# Shaping a minibinder for a dynein heavy chain tail domain protein

The target is a dynein heavy chain tail domain-containing protein from Anura, possibly just one domain of it.

Target sequence: MRYVCMPEDSALLSLHKSLRRCLDVIDEQQEEWYRALIDCVPLVNTLNNLVDQLLICERVNFSQTPLRGFSILHHQIFYKLEEGIDVTLEKLNRNVRILQGVRDAVSHHVGSVLHVYAVNADEINLETTLERTANSPSLADILEWLKDTEKFFRNQHLERKNLLYMGNDHLQDIRNLYNTWEKLNDLSSIRQNIVQGTVQMMYIFAHCCPVIRDDKWGT

Starting minibinder: GLDEFLAEFDEDDPEESFEDAFERFLSSAAEFMAAAGGATDEEDDRMADKGVEILSRGIKRKNS

Modelled complex:
Amino acid sequence: MRYVCMPEDSALLSLHKSLRRCLDVIDEQQEEWYRALIDCVPLVNTLNNLVDQLLICERVNFSQTPLRGFSILHHQIFYKLEEGIDVTLEKLNRNVRILQGVRDAVSHHVGSVLHVYAVNADEINLETTLERTANSPSLADILEWLKDTEKFFRNQHLERKNLLYMGNDHLQDIRNLYNTWEKLNDLSSIRQNIVQGTVQMMYIFAHCCPVIRDDKWGT
Amino acid sequence: GLDEFLAEFDEDDPEESFEDAFERFLSSAAEFMAAAGGATDEEDDRMADKGVEILSRGIKRKNS
Repeated sequence: MRYVCMPEDSALLSLHKSLRRCLDVIDEQQEEWYRALIDCVPLVNTLNNLVDQLLICERVNFSQTPLRGFSILHHQIFYKLEEGIDVTLEKLNRNVRILQGVRDAVSHHVGSVLHVYAVNADEINLETTLERTANSPSLADILEWLKDTEKFFRNQHLERKNLLYMGNDHLQDIRNLYNTWEKLNDLSSIRQNIVQGTVQMMYIFAHCCPVIRDDKWGT
Repeated sequence: GLDEFLAEFDEDDPEESFEDAFERFLSSAAEFMAAAGGATDEEDDRMADKGVEILSRGIKRKNS
């Protein structure tokens, strides 16, 4: 029996295997991502409230009652509020590190798929790469979606990390943090719906390797 | 003493702004401590906790 595996077939088999692993990772890691975001919701609310309390505390006028006890108590209240902010930011940073772990896993496995494609690109016919059906995306479409998904997690993590860093240094930036965090959460919800809607199509492509579906092998 | 003093600030007055309530608390607490000849670390901490509580009432009204 003649061996019928062409170099293109070997390259596509390797790519489909790498793709299946990557899709499994994305599916698992999305769950961890959204659990961490849920845990952040009360922390962001607490932070916003503590900043409002701190700003009210700062506005207190001492000119009418300059008693020593007044100043001491005011300082102690201010200190308690700052400590609460620091504790809340630390808890948020722990959750952002969970988001970093998700970003790292997705970046690693998307990078692996793109590497397998790049190493085998000369063996894969351009027409095969661009071929679409009514119910199946092209390989090019799938690679683009993986790049977009990786970029999404990378940018989301970076923006949240930057918000918390700026919040440590600038009280004004903490007041803005709530609104920006909510916008980032809305974008994450939209991306999740897109990924869930397209993952099934990507799994169909990943499990329908032409080599495996050859007439001698596909029964 | 301190228990009776802090109890004076347990109830929220809706006619008073929370900024004014907070300033009134700080002034009253300073006078209480002066009359008592100072306060222990625990008493200072309880006073500071009450101040934070008063600020929390204002945030709740703002957010509701």

Every structure and every change in binding described here is a computed prediction, not a measurement.

## Around the target's Pro66 loop and Leu73

The first variant combines Ala30→Tyr in the binder's second helix with Asp44→Ile in its third. Ala30 rests against the target's Leu67, Gly69 and Phe70, while Asp44 only grazes Leu73 and Gln76. Once both mutations are made, the predicted interaction is greatly strengthened.

Tyr30 spreads across the target's Thr65, Pro66, Leu67 and Phe70, and Ile44 settles against Ile72, Leu73 and Gln76. Both probably bury more nonpolar surface, though their contributions cannot be separated. This variant becomes the template, the design on which new mutations are made.

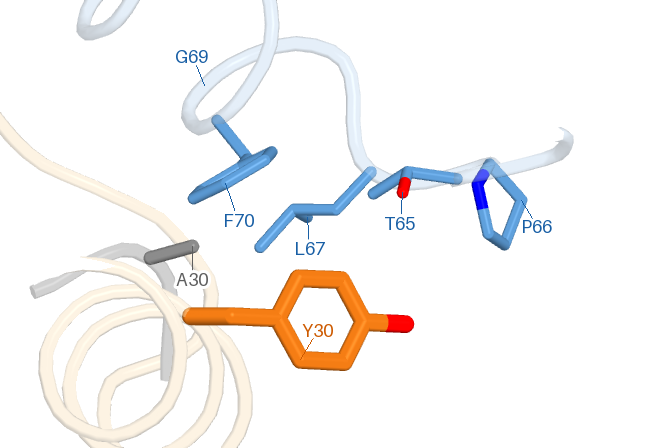
Ala30→Tyr beside target Pro66, Leu67 and Phe70, with the old side chain in gray, the new one in orange and target residues in blue. In every panel, a dashed line is a polar contact in that particular model; the text follows the consensus of the predictions, so the two can differ.

Next come Glu23→Trp and Met47→Leu, replacing residues that touch the target's Val60 and Leu73, respectively. Modelled engagement of the target stays about the same, so the template is kept. Trp23 reaches the target's Ser63 as well as Val60, and Leu47 still meets Leu73. However, Tyr30 loses the target's Pro66 and Ile44 loses Leu73, so gains and losses may cancel.

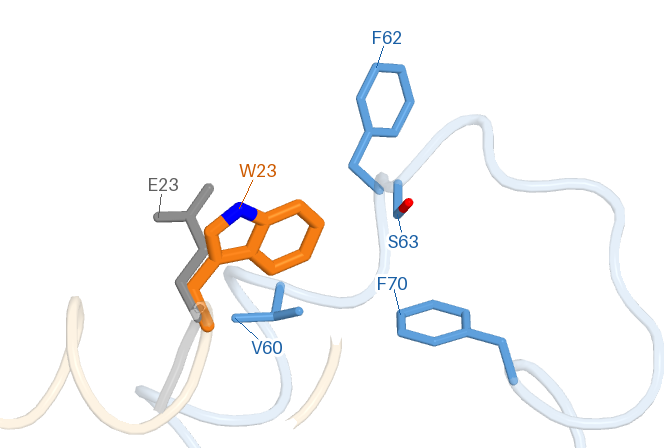
Glu23→Trp with target Val60, Phe62, Ser63 and Phe70.

Ser27→Asp and Ala29→Gly alter two second-helix residues that just brush the target's Phe62 and Leu73, respectively. With this pair, predicted binding goes down. Neither new residue holds a steady contact, and Tyr30 and Ile44 again slip off the target's Pro66 and Leu73. Glycine and aspartate are both poor helix formers, so a less stable helix is a plausible cause.

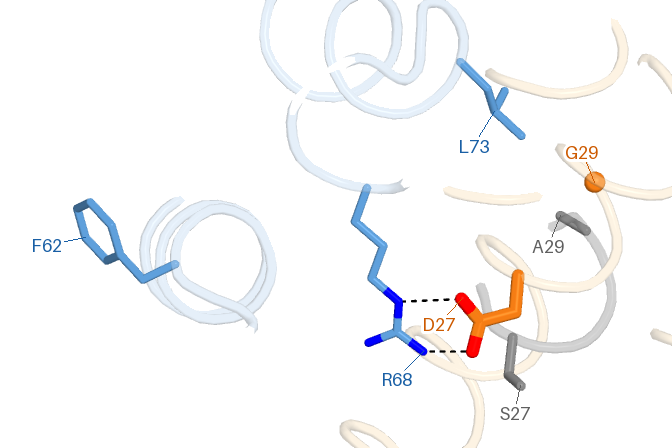
Ser27→Asp and Ala29→Gly with target Phe62, Arg68 and Leu73.

## The target's stretch from Gln53 to Phe62

Leu55→Met changes a third-helix residue that lies against the target's Gln53 and Ile56. The computed effect on binding is unfavorable. Met55 keeps Gln53 but not Ile56, and a new hydrogen bond from the binder's Asp45 to the target's Gln76 apparently does not compensate. Branched leucine may fit here better than flexible methionine, which has more freedom to lose on binding.

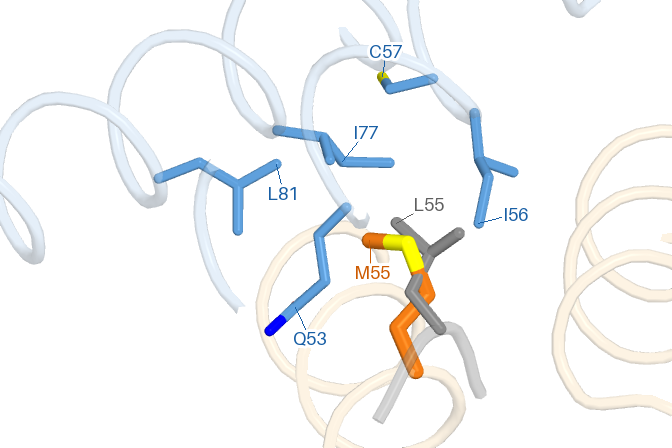
Leu55→Met with target Gln53, Ile56, Cys57, Ile77 and Leu81.

Glu23→Lys and Ser27→Lys put two positive charges on the second helix, where Glu23 leans on the target's Val60 and Ser27 skims Phe62. In terms of predicted binding, the result is far inferior to the template. No reliable bound arrangement emerges, so there are no contacts to explain the drop. Repulsion from the target's nearby Arg59 is one possibility.

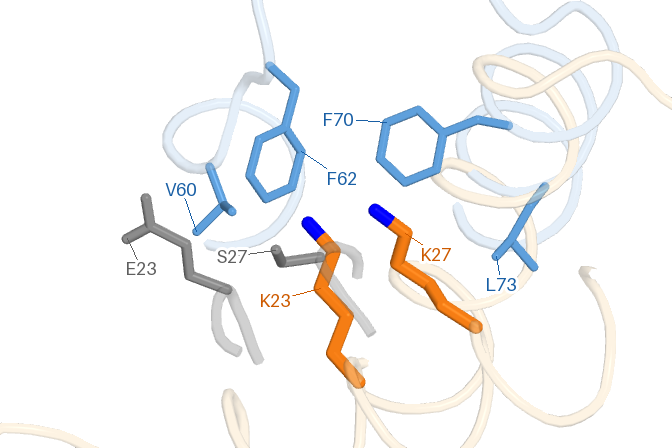
Glu23→Lys and Ser27→Lys, overlaid on the template's pose, with target Val60, Phe62, Phe70 and Leu73.

## Around the target's Ile77 and Lys80

Val52→Leu adds a carbon to a third-helix side chain nestled against the target's Lys80 and Leu81. Once it is made, the modelled interaction is undermined. Leu52 keeps both partners, but farther away Glu23 parts from the target's Val60 and Tyr30 from Leu67. The extra bulk may tilt the binder on its site.

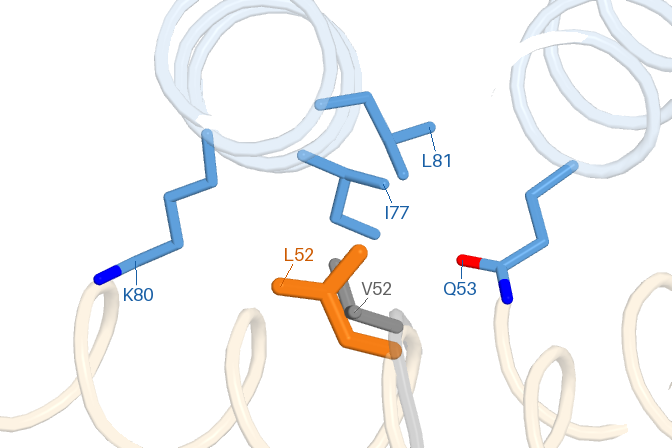
Val52→Leu with target Gln53, Ile77, Lys80 and Leu81.

Phe22→Ile and Asp49→Tyr involve both contacting helices. Phe22 sits among the target's Cys57, Val60 and Ile77, and Asp49 forms a salt bridge with Lys80. Predicted engagement wanes sharply, and the binder can no longer be placed with confidence. Removing a well-seated ring, removing a charge pair, or both could be responsible.

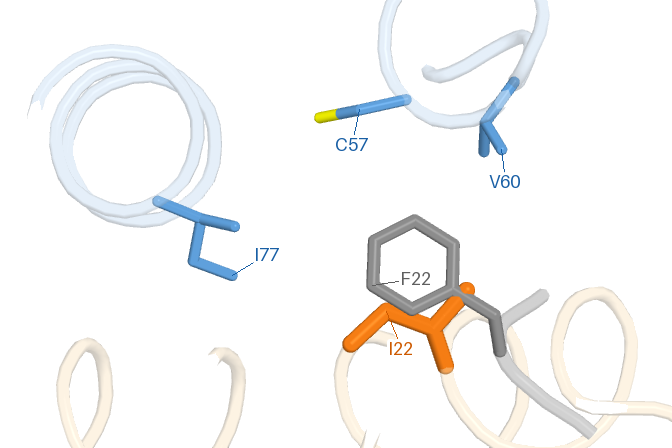
Phe22→Ile with target Cys57, Val60 and Ile77.

Asp49→Glu and Val52→Met lengthen two side chains that meet the target's Lys80, with Val52 also touching Leu81. Here computed binding goes down steeply. Glu49 keeps the negative charge yet makes no lasting contact, and Met52 holds Lys80 but loses Leu81. Tyr30, Ile44 and Ala48 each shed a contact too. This patch seems to depend on side-chain length as well as chemistry.

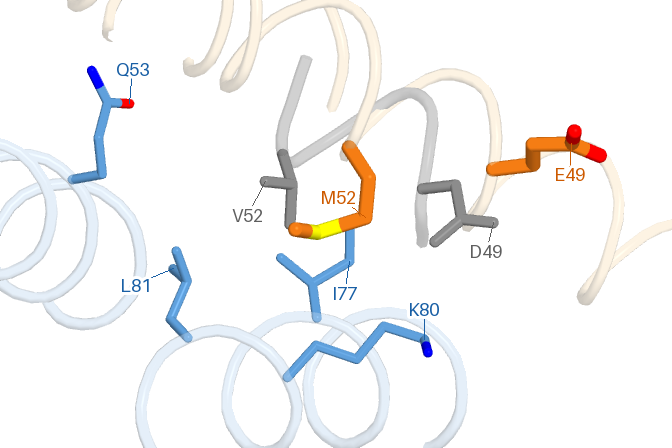
Asp49→Glu and Val52→Met with target Gln53, Ile77, Lys80 and Leu81.

Asp49→Ser, on its own, swaps that acidic partner of the target's Lys80 for a small neutral one. The prediction for binding is unfavorable. Ser49 hydrogen-bonds to Lys80, but the salt bridge is gone, and Glu23 leaves the target's Val60. A hydroxyl probably cannot match the attraction between opposite charges.

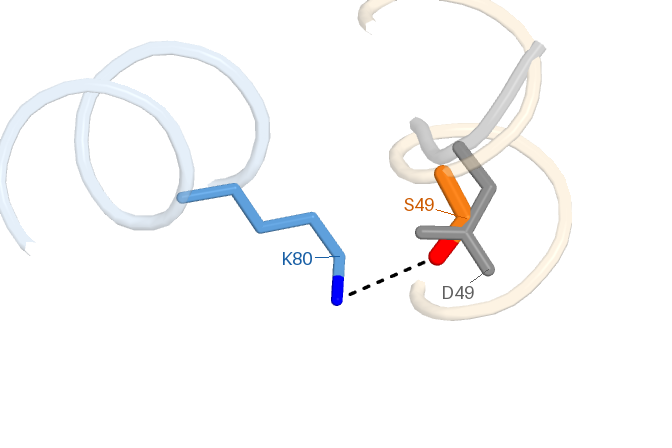
Asp49→Ser with target Lys80.

Met33→Thr is paired with Ala48→Trp. Met33 covers the target's Leu67, Gly69, Phe70 and Leu73, while Ala48 tucks against Gln76, Ile77 and Lys80. As a binder, this variant is expected to be far inferior to the template. Its placement is too uncertain to read contacts from. Tryptophan may not fit where alanine does, and threonine may lack methionine's reach.

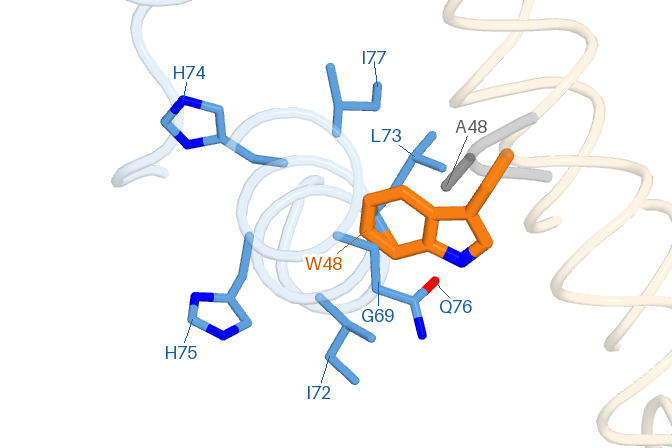
Ala48→Trp with target residues including Ile72, Leu73, Gln76 and Ile77.

## The target's Ile56 and its neighbors

Phe18→Val shrinks a second-helix residue that rests on the target's Ile56. Once it is made, the predicted interaction is strengthened. Val18 still touches Ile56, and now the binder's Phe22 and Ile59 reach it too, while Asn63 gains a hydrogen bond to the target's Asp52. The compact side chain seems to let both helices close in. This variant, carrying Val18, Tyr30 and Ile44, becomes the template.

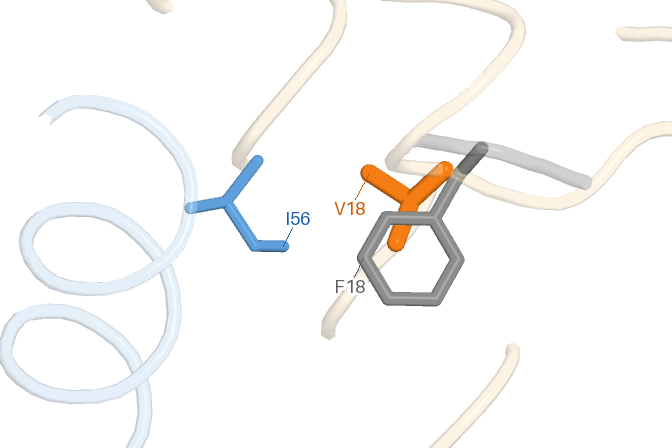
Phe18→Val with target Ile56.

Leu55→Met returns on the new template, where Leu55 still meets the target's Gln53 and Ile56. Modelled engagement wanes. This time Met55 keeps both contacts, but Asn63 loses its hydrogen bonds to the target's Asn49 and Asp52. The details differ between templates, yet both results suggest that leucine's shape seats the third helix better.

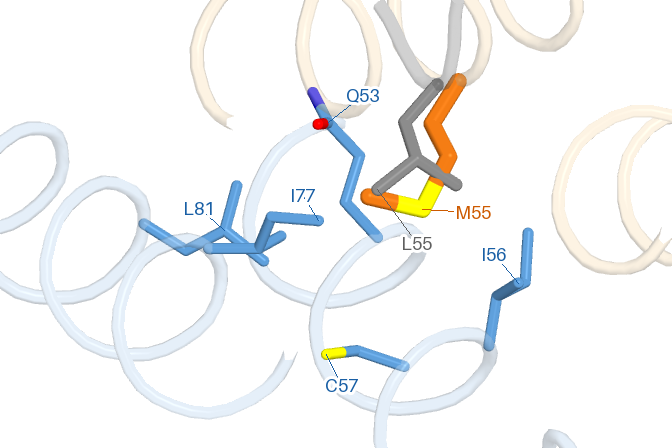
Leu55→Met among target Gln53, Ile56, Cys57, Ile77 and Leu81.

Phe22→Tyr adds a hydroxyl to the ring lying among the target's Ile56, Cys57, Val60 and Ile77. Predicted binding stays about level, and the template keeps phenylalanine. Tyr22 has the same partners, although Met33 loses touch with the target's Leu73. The ring probably does the work, with the hydroxyl simply tolerated.

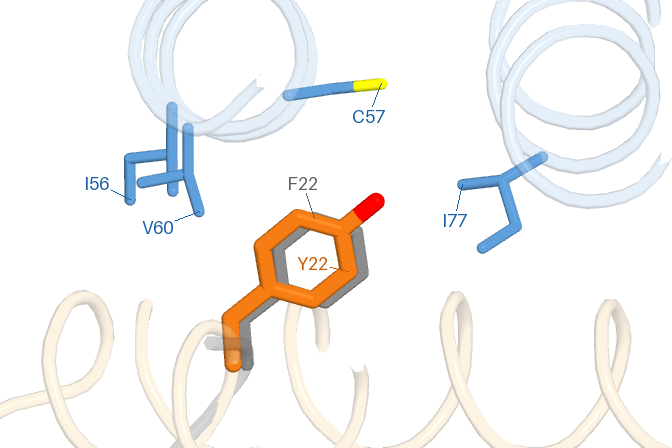
Phe22→Tyr with target Ile56, Cys57, Val60 and Ile77.

Glu19→Leu comes with Ala48→Gly. Glu19 touches the target's Ile56 and forms a salt bridge with Arg59, while Ala48 sits against Gln76, Ile77 and Lys80. The computed effect is strongly unfavorable.

Leu19 lies along the target's Ile56, Arg59 and Val60 but cannot pair charges, and Gly48 hardly reaches the target. Other contacts shift in both directions. The lost salt bridge, the missing methyl group and glycine's flexibility could all contribute.

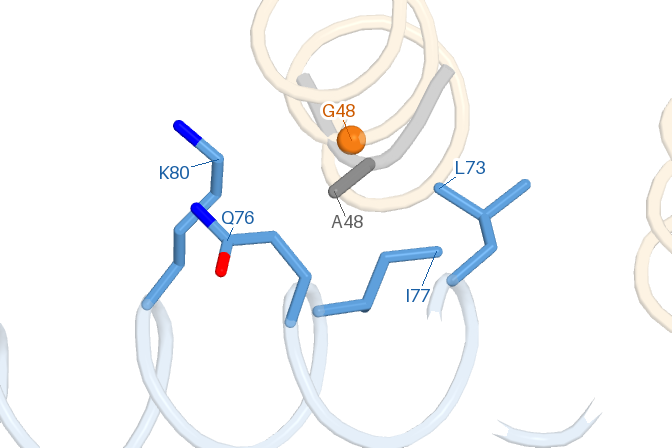
Ala48→Gly with target Leu73, Gln76, Ile77 and Lys80.

Glu23→Asp shortens a residue touching the target's Val60, and the accompanying Ile59→Arg replaces one that spans Asn49, Asp52, Gln53 and Ile56. In terms of predicted binding, the pair is inferior to the template. Asp23 scarcely reaches Val60, and the binder's new Arg59 finds no steady partner. Asn63 loses its hydrogen bonds, and Val18 leaves the target's Ile56. A long, charged side chain may unseat this end of the third helix, even with an acidic target residue nearby.

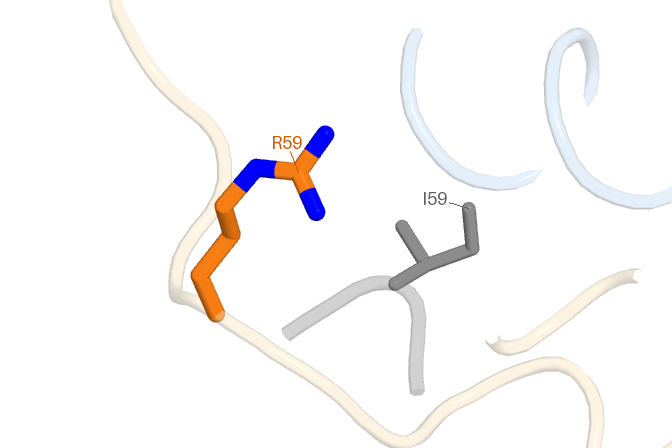
Ile59→Arg, with the template overlaid on the variant's pose and no target residues drawn.

Val18→Met lengthens a side chain that touches the target's Ile56. Once it is made, the modelled interaction weakens. Met18 keeps that contact, but Phe22 and Ile59 lose Ile56, and Asn63 loses its bond to the target's Asp52. These are the very contacts that appear with valine, which suggests that methionine, like phenylalanine, holds the rest of the binder away.

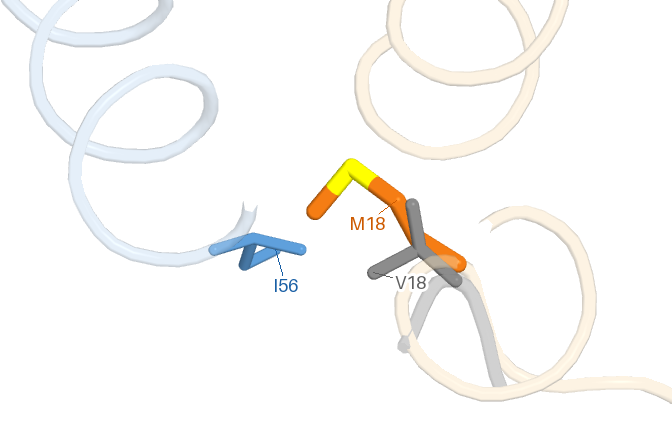
Val18→Met with target Ile56.

## The whole interface

The best design overall carries Phe18→Val, Ala30→Tyr and Asp44→Ile. It is predicted to bind far better than the starting design, and its interface is modelled with confidence.

Final sequence: GLDEFLAEFDEDDPEESVEDAFERFLSSAYEFMAAAGGATDEEIDRMADKGVEILSRGIKRKNS

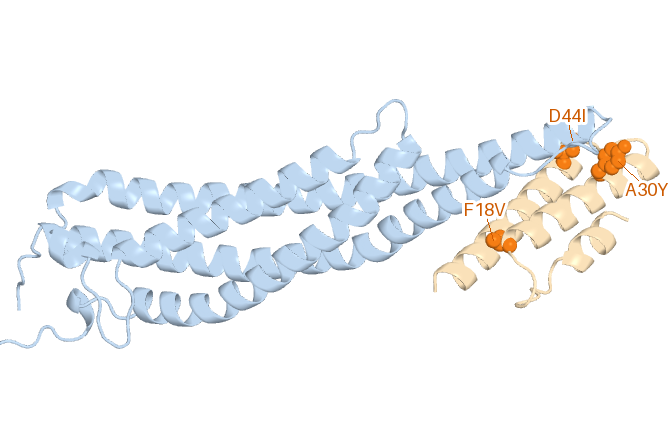
The final complex, with the target in pale blue, the binder in pale orange and the side chains that differ from the start as orange spheres.

The predictions favor a largely nonpolar face built from the binder's second and third helices. At one end, Tyr30 and Ile44, tested only together, join Leu26, Met33 and Met47 around the target's Pro66, Leu67, Phe70, Ile72 and Leu73. Around the target's Ile56, the preference is for compact valine at binder position 18, an aromatic ring at 22, leucine at 55 and probably isoleucine at 59. Facing the target's Lys80, small side chains fare best, with valine at 52 and, judging from paired mutations, alanine at 48.

Polar contacts complete the face. The binder's Asp45 and Asp49 pair with the target's Lys80, Glu19 pairs with the target's Arg59, and Asn63 hydrogen-bonds to the target's Asn49 and Asp52. Of these binder residues, only Asp49 is tested alone.

The predictions argue against extra bulk at binder positions 18 and 52, methionine at 55 and replacing the aspartate at 49. With less certainty, because the mutations come in pairs, they also disfavor glycine within the helices, lysines at 23 and 27, tryptophan at 48 and arginine at 59.